Q: The target is a bacterial 4-carboxymuconolactone decarboxylase: MQTRREVLGDEHVDRATATATSFGRPWQEFITRYAWGGAWSRPGLDRRTRSAITLAALISMRAENEIGMHVRAALRNGLSVEEITEVFIHTAIYAGVPASNSAFAVARRVLQEEGAID

The starting binder is a nanobody: EVQLVESGGGLVQPGRSLTLSCAASGFTNFRFYAGWYRQAPGKQRELVALIHFGNIDYADSVKGRFTISRDNAKNSIYLQMNSLRPEDTALYYCAKITTRLSGTRFSDKYYWGQGTQVTVSS

Folding the sequences together gives this model.
Amino acid sequence: MQTRREVLGDEHVDRATATATSFGRPWQEFITRYAWGGAWSRPGLDRRTRSAITLAALISMRAENEIGMHVRAALRNGLSVEEITEVFIHTAIYAGVPASNSAFAVARRVLQEEGAID
Amino acid sequence: EVQLVESGGGLVQPGRSLTLSCAASGFTNFRFYAGWYRQAPGKQRELVALIHFGNIDYADSVKGRFTISRDNAKNSIYLQMNSLRPEDTALYYCAKITTRLSGTRFSDKYYWGQGTQVTVSS
Repeated sequence: MQTRREVLGDEHVDRATATATSFGRPWQEFITRYAWGGAWSRPGLDRRTRSAITLAALISMRAENEIGMHVRAALRNGLSVEEITEVFIHTAIYAGVPASNSAFAVARRVLQEEGAID
Repeated sequence: EVQLVESGGGLVQPGRSLTLSCAASGFTNFRFYAGWYRQAPGKQRELVALIHFGNIDYADSVKGRFTISRDNAKNSIYLQMNSLRPEDTALYYCAKITTRLSGTRFSDKYYWGQGTQVTVSS
């Protein structure tokens, strides 16, 4: 849970926790143990690098619902707007322009909401 | 357009406290880089306190005495100034920083308020 809060932010985690039901509880427990405890907390890569990898993977998978959350996480982990942009550009070479272009649309909205761009 | 309005400045005695406020309007907020700067007569504008996405930085000269805070619901930031000293006398500016995409280059864009005067003297 602490790693998840450090990556996604307390506001996001509190909202997800507050809306958890008995149906969602097994999934939340799995995500906390496996993803956050198992991968994100490991010392072998810094969180900046893990965020860049995560964005590239989500773009390639066209997981647009998750891209916005991980743009915020990238900012929290210390990537600049410019570095996030470079991840999207580089990913387009291998995942295709349409996938990265869709991700840019999501990222633009999120960056504006966070006040990081005008 | 982005507008930043400071308030709360004034004349106070050394050792006393003062709270500055800054409200943002237009299509902006203080979630990203935002903070307080000050400019004493004859000196360059200097950073006092900065909120930058989960972190807070203070100038060494104000650490332990000044506290920046943010209220996203009111779209405002505050500077609580305790144990004020004559050397804290300055024009205090609220600032919002965004990343601007200009052609092929990224650059920082600073939005400034008009400033609020803080004077610390007997």

Where do they meet?

A: The target site includes helical residues Arg72, Leu75, Arg76, Val81, Glu82, Thr85 and Gln112 to Glu114, plus loop residues Gly78 and Gly115 to Asp118. Numbering runs sequentially along each chain, without an antibody scheme. All structures and binding outcomes here are predicted rather than measured.

Q: In the binder's CDR1, Asn29 hydrogen-bonds to the backbone of target Glu113. Is the N29V variant a stronger binder than the starting design?

A: No, it is predicted to be far weaker, with no reliable binding pose. Valine's side chain cannot donate that hydrogen bond, which may explain the loss.

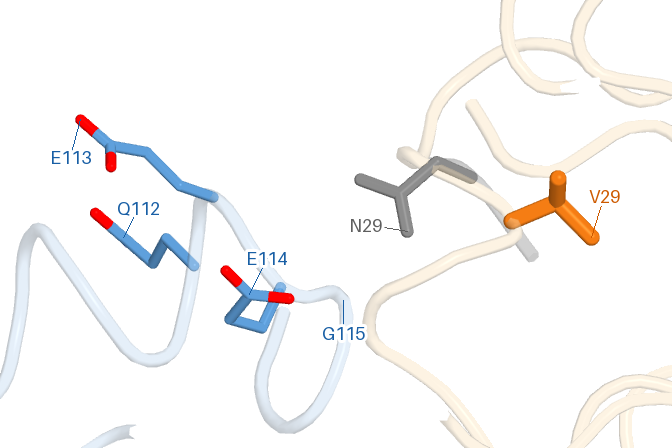
N29V is overlaid on the earlier pose, with the old side chain gray, the new one orange and target Gln112 to Gly115 blue. The close-ups each come from a single predicted structure, whose polar contacts are dashed; only those that persist from model to model count as bonds in the text.

Q: Phe106 in CDR3 rests against target Glu82 and Thr85. Should F106N be avoided?

A: Yes, predicted binding drops sharply, and no convincing complex forms. A small polar amide probably cannot replace the ring's broad contact with this helix.

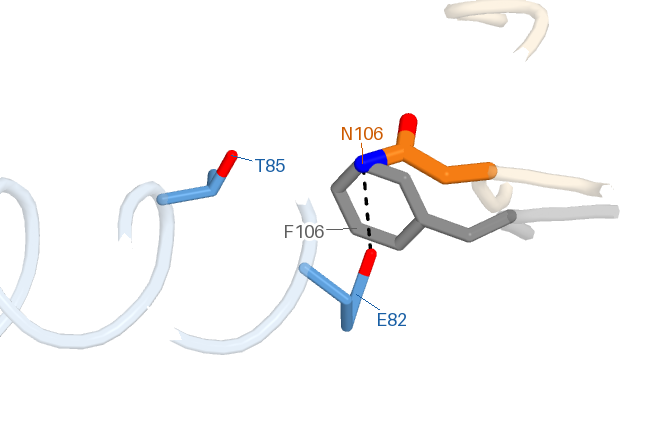
F106N is shown beside target Glu82 and Thr85.

Q: N29L/F53V/F106K changes both those positions plus CDR2's Phe53, which contacts target Leu75, Arg76 and Glu114. Does it bind less or more avidly?

A: Far less avidly, by prediction, with no dependable pose. A hydrogen-bonding amide and two rings disappear together, so no single mutation takes the blame.

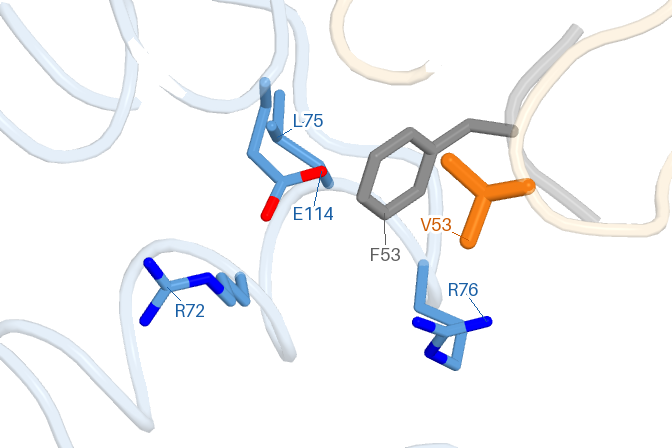
F53V is overlaid on the earlier pose near target Arg72, Leu75, Arg76 and Glu114.

Q: Binder Lys96 hydrogen-bonds to target Gly115's backbone, and binder Thr98 lies against target Ala116 to Asp118. Is F53K/K96N/T98V stronger than the running best?

A: No, it is modelled as far weaker and cannot be placed confidently. Lysine may suit the target's nearby leucine and arginines poorly, but the three effects are inseparable.

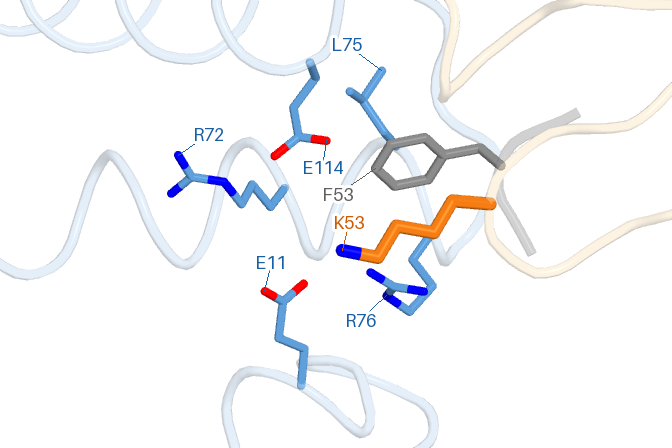
F53K is overlaid on the earlier pose near target Glu11, Arg72, Leu75, Arg76 and Glu114.

Q: Arg31 in CDR1 forms salt bridges with target Glu11 and Glu114. Should R31L be avoided?

A: In this design, yes: predicted binding falls steeply and the pose becomes uncertain. Leucine cannot pair with those acids, an attraction the starting interface seems to need.

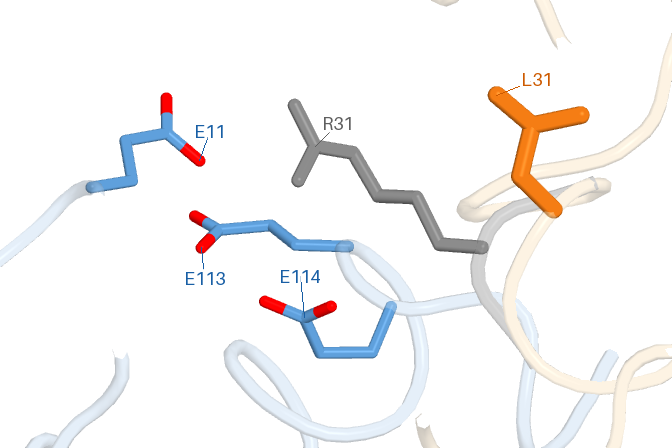
R31L is overlaid on the earlier pose near target Glu11, Glu113 and Glu114.

Q: Binder Phe32 touches target Leu75, Gly115 and Ala116 and shares a backbone hydrogen bond with Glu114. Does F32N bind less or more avidly?

A: More avidly, by prediction, so it becomes the running best. Asn32 hydrogen-bonds to both the backbone and side chain of target Glu114, suggesting that polar pairing suits this spot better than bulk. Binder Phe53 gains contact with target Ala116, and binder Asn55 bonds to target Arg76's backbone, while binder Arg31 loses both salt bridges.

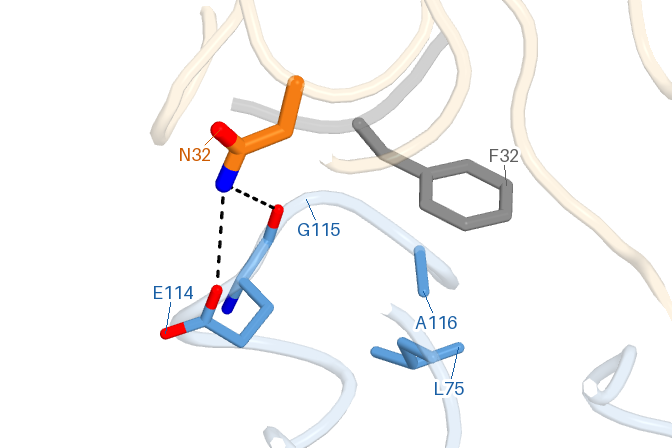
F32N is shown with target Leu75 and Glu114 to Ala116.

Q: Binder Tyr33 has no steady target contact. Is Y33F stronger than the new running best?

A: No, it is predicted to be weaker. Phe33 makes no lasting contact either, and the bond from binder Asn55 to target Arg76 disappears. The local contacts do not explain why.

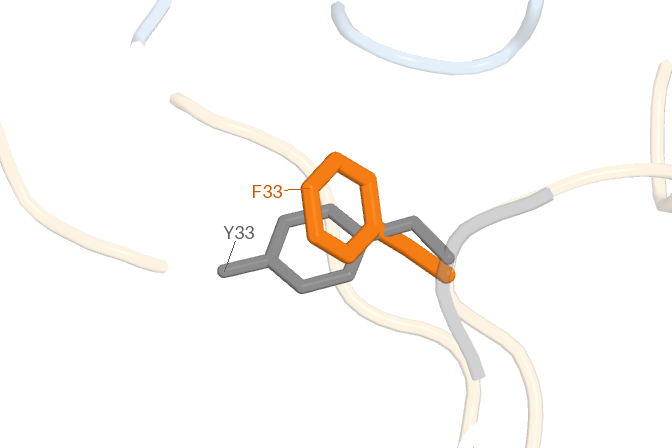
Y33F is shown with no target residue close enough to draw.

Q: Tyr111 in CDR3 hydrogen-bonds to target Asp118. Should Y111I be avoided?

A: Yes, computed binding drops. Isoleucine does not engage the target, and binder Thr98 loses its packing against Asp118. A new salt bridge from binder Lys109 to that aspartate apparently cannot compensate.

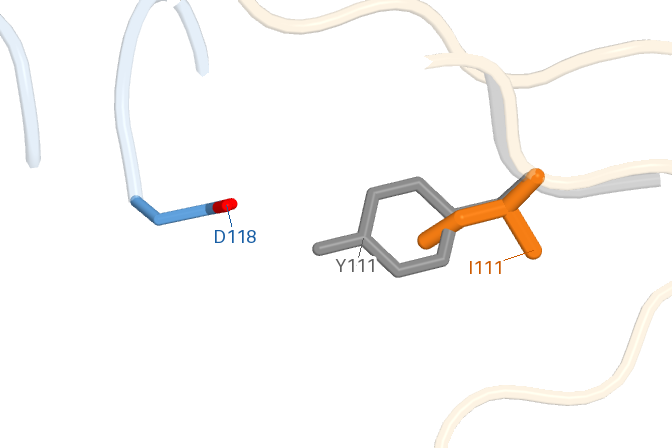
Y111I is shown beside target Asp118.

Q: His52 in CDR2 only grazes target Leu75 and Leu79. Does H52R bind less or more avidly?

A: More avidly in the prediction, and it joins F32N in the running best. Arg52 has no steady contact, so the benefit is probably indirect. Binder Tyr33 now meets target Gly115 and Ala116, while binder Phe53 trades target Ala116 for Arg72.

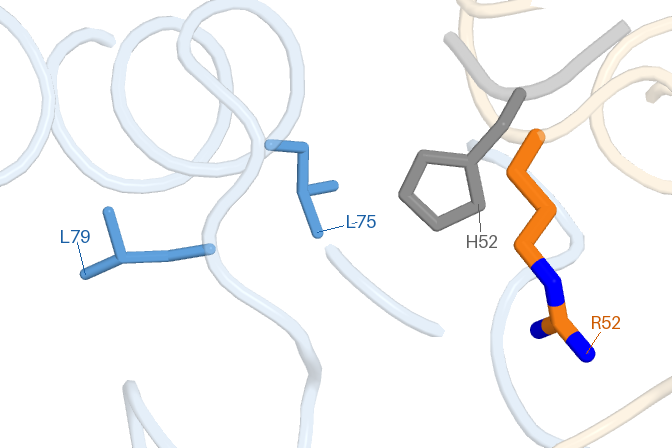
H52R is shown with target Leu75 and Leu79.

Q: With binder Tyr33 now against target Gly115 and Ala116, is Y33P a stronger binder?

A: No, it is modelled as weaker. Proline loses those contacts and the pose shifts, moving binder Asn29's hydrogen bond from the backbone of target Glu113 to that of Gln112. Losing the ring or constraining the binder's backbone could be responsible.

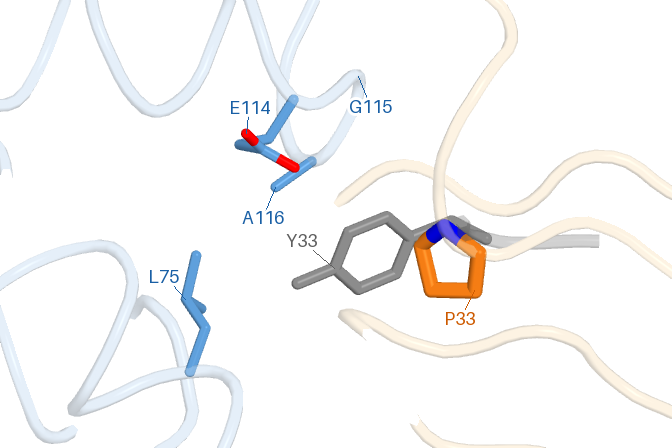
Y33P is shown with target Leu75 and Glu114 to Ala116.

Q: Should Y33F be avoided in this setting, where the tyrosine touches that target loop?

A: Not necessarily; it is predicted to be about neutral, and the running best stays. Phenylalanine keeps both contacts and adds target Leu75, so the hydroxyl now seems dispensable. The same mutation can fare differently as its surroundings change.

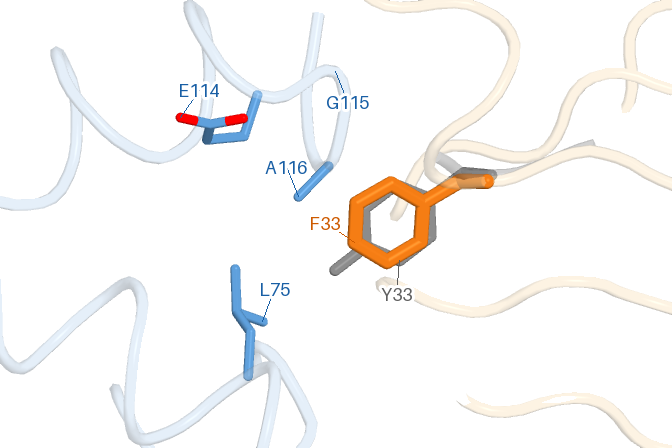
Y33F is shown with target Leu75 and Glu114 to Ala116.

Q: Y33K/I97Y/F106T replaces that tyrosine, binder Ile97, which brushes target Gly115, and the ring against target Glu82 and Thr85. Does it bind less or more avidly?

A: Far less avidly, by prediction, with no trustworthy pose. Removing two packing rings is a plausible cause, though the bulkier residue at 97 may contribute.

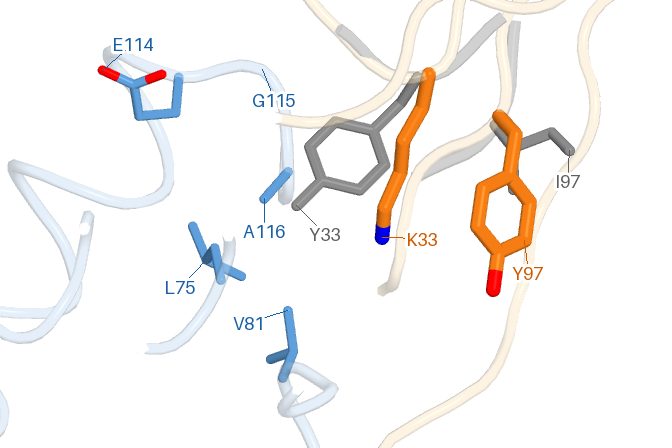
Y33K and I97Y are shown with target Leu75, Val81 and Glu114 to Ala116.

Q: Asp108 in CDR3 has no persistent target contact. Is D108P stronger than the running best?

A: No, predicted binding is about equivalent, and it is not kept. Proline also makes no steady contact, which may explain the tolerance.

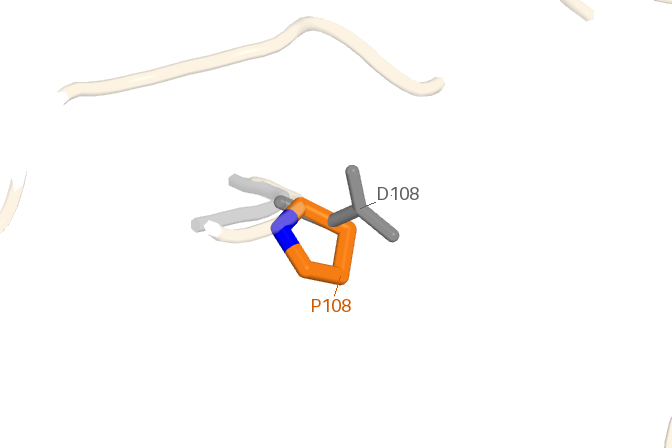
D108P is shown with no target residue near enough to draw.

Q: Binder Asn32 hydrogen-bonds to target Glu114's backbone and side chain. Should N32V be avoided?

A: Yes, predicted binding drops greatly. Valine touches target Ala116 but loses those bonds, the likely cause. Binder Thr28, Asn29 and Tyr33 also lose contacts, even as binder Arg31 regains its salt bridge to Glu114.

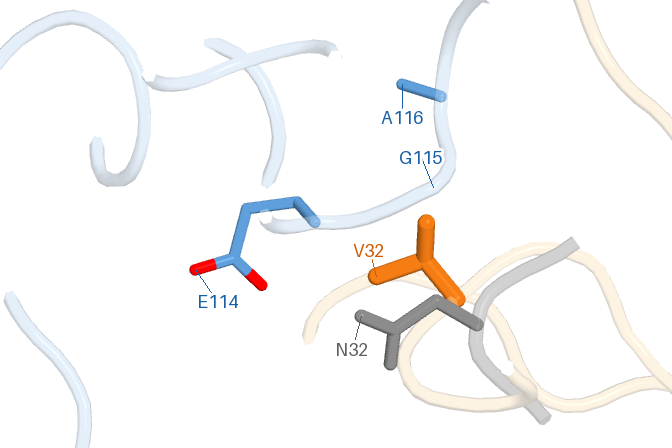
N32V is shown with target Glu114, Gly115 and Ala116.

Q: Binder Asn55 now lightly touches target Leu75, Arg76 and Gly78. Does N55R bind less or more avidly?

A: About equally avidly in the model, so asparagine stays. Arginine rests against target Gly78, a contact that apparently adds little.

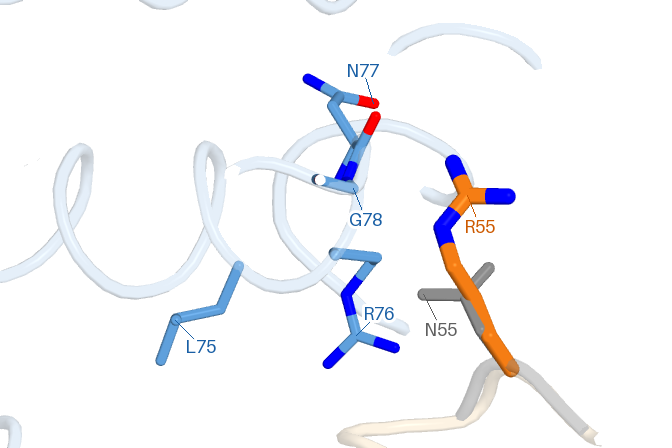
N55R is shown with target Leu75 to Gly78.

Q: Binder Tyr111 both lies against target Asp118 and hydrogen-bonds to it. Is Y111E a stronger binder?

A: No, it is predicted to be weaker. Glutamate makes no stable contact, and binder Thr98 loses its hold on Asp118. Charge repulsion may contribute, but the drop with isoleucine suggests that losing tyrosine itself matters.

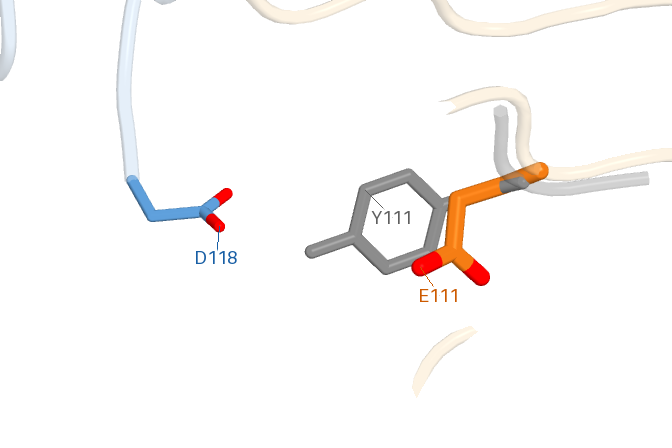
Y111E is shown beside target Asp118.

Q: Binder Arg31 and Leu101 lack steady contacts, while Tyr33 meets target Gly115 and Ala116. Should R31V/Y33F/L101I be avoided?

A: No, it boosts predicted binding and is kept. Val31 has no steady contact, Phe33 adds target Leu75, and Ile101 skims target Val81. Y33F alone is neutral in this background, so the gain probably involves one or both other mutations. Arg31 is presumably replaceable because its salt bridges are already gone.

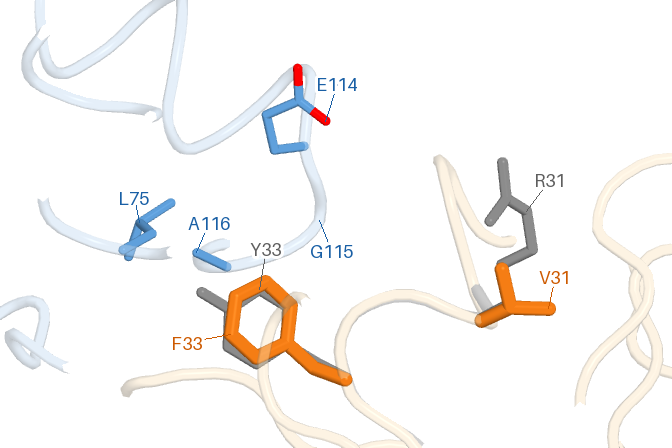
Y33F and R31V are shown with target Leu75 and Glu114 to Ala116.

Q: Which design is best overall?

A: The one carrying R31V/F32N/Y33F/H52R/L101I. It is predicted to bind far better than the start, with moderate confidence in its interface.

Its sequence is: EVQLVESGGGLVQPGRSLTLSCAASGFTNFVNFAGWYRQAPGKQRELVALIRFGNIDYADSVKGRFTISRDNAKNSIYLQMNSLRPEDTALYYCAKITTRISGTRFSDKYYWGQGTQVTVSS

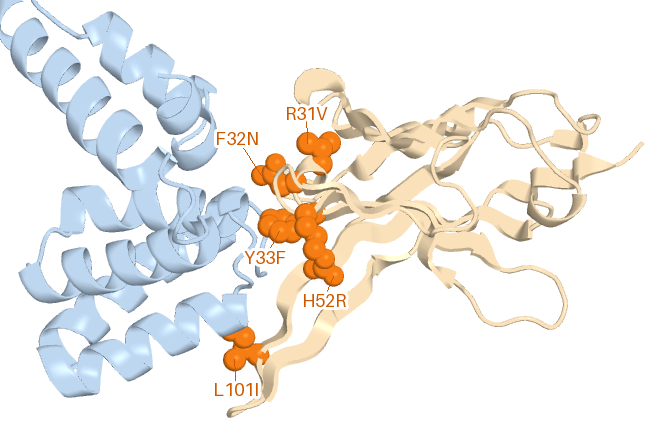
The final complex shows the target in pale blue, the binder in pale orange and side chains that differ from the start as orange spheres.

Q: What does this target want from a binder?

A: The predictions favor hydrogen-bonding partners along target Glu113 to Asp118: binder Asn29 for Glu113's backbone, Asn32 for Glu114 and Tyr111 for Asp118. Binder Lys96, Thr98, Thr99 and Lys109 also make polar contacts with this stretch, though no variant isolates their value.

They also favor aromatic packing, with binder position 33 against target Leu75, Gly115 and Ala116, and binder Phe106 against target Glu82 and Thr85. Binder Phe53 covers target Arg72, Leu75 and Arg76, but is varied only alongside other mutations. Arginine at binder position 52 seems to help indirectly.

On the binder, the predictions argue against valine at 29 or 32, proline at 33, isoleucine or glutamate at 111, losing the ring at 106, and removing Arg31 while it still forms salt bridges.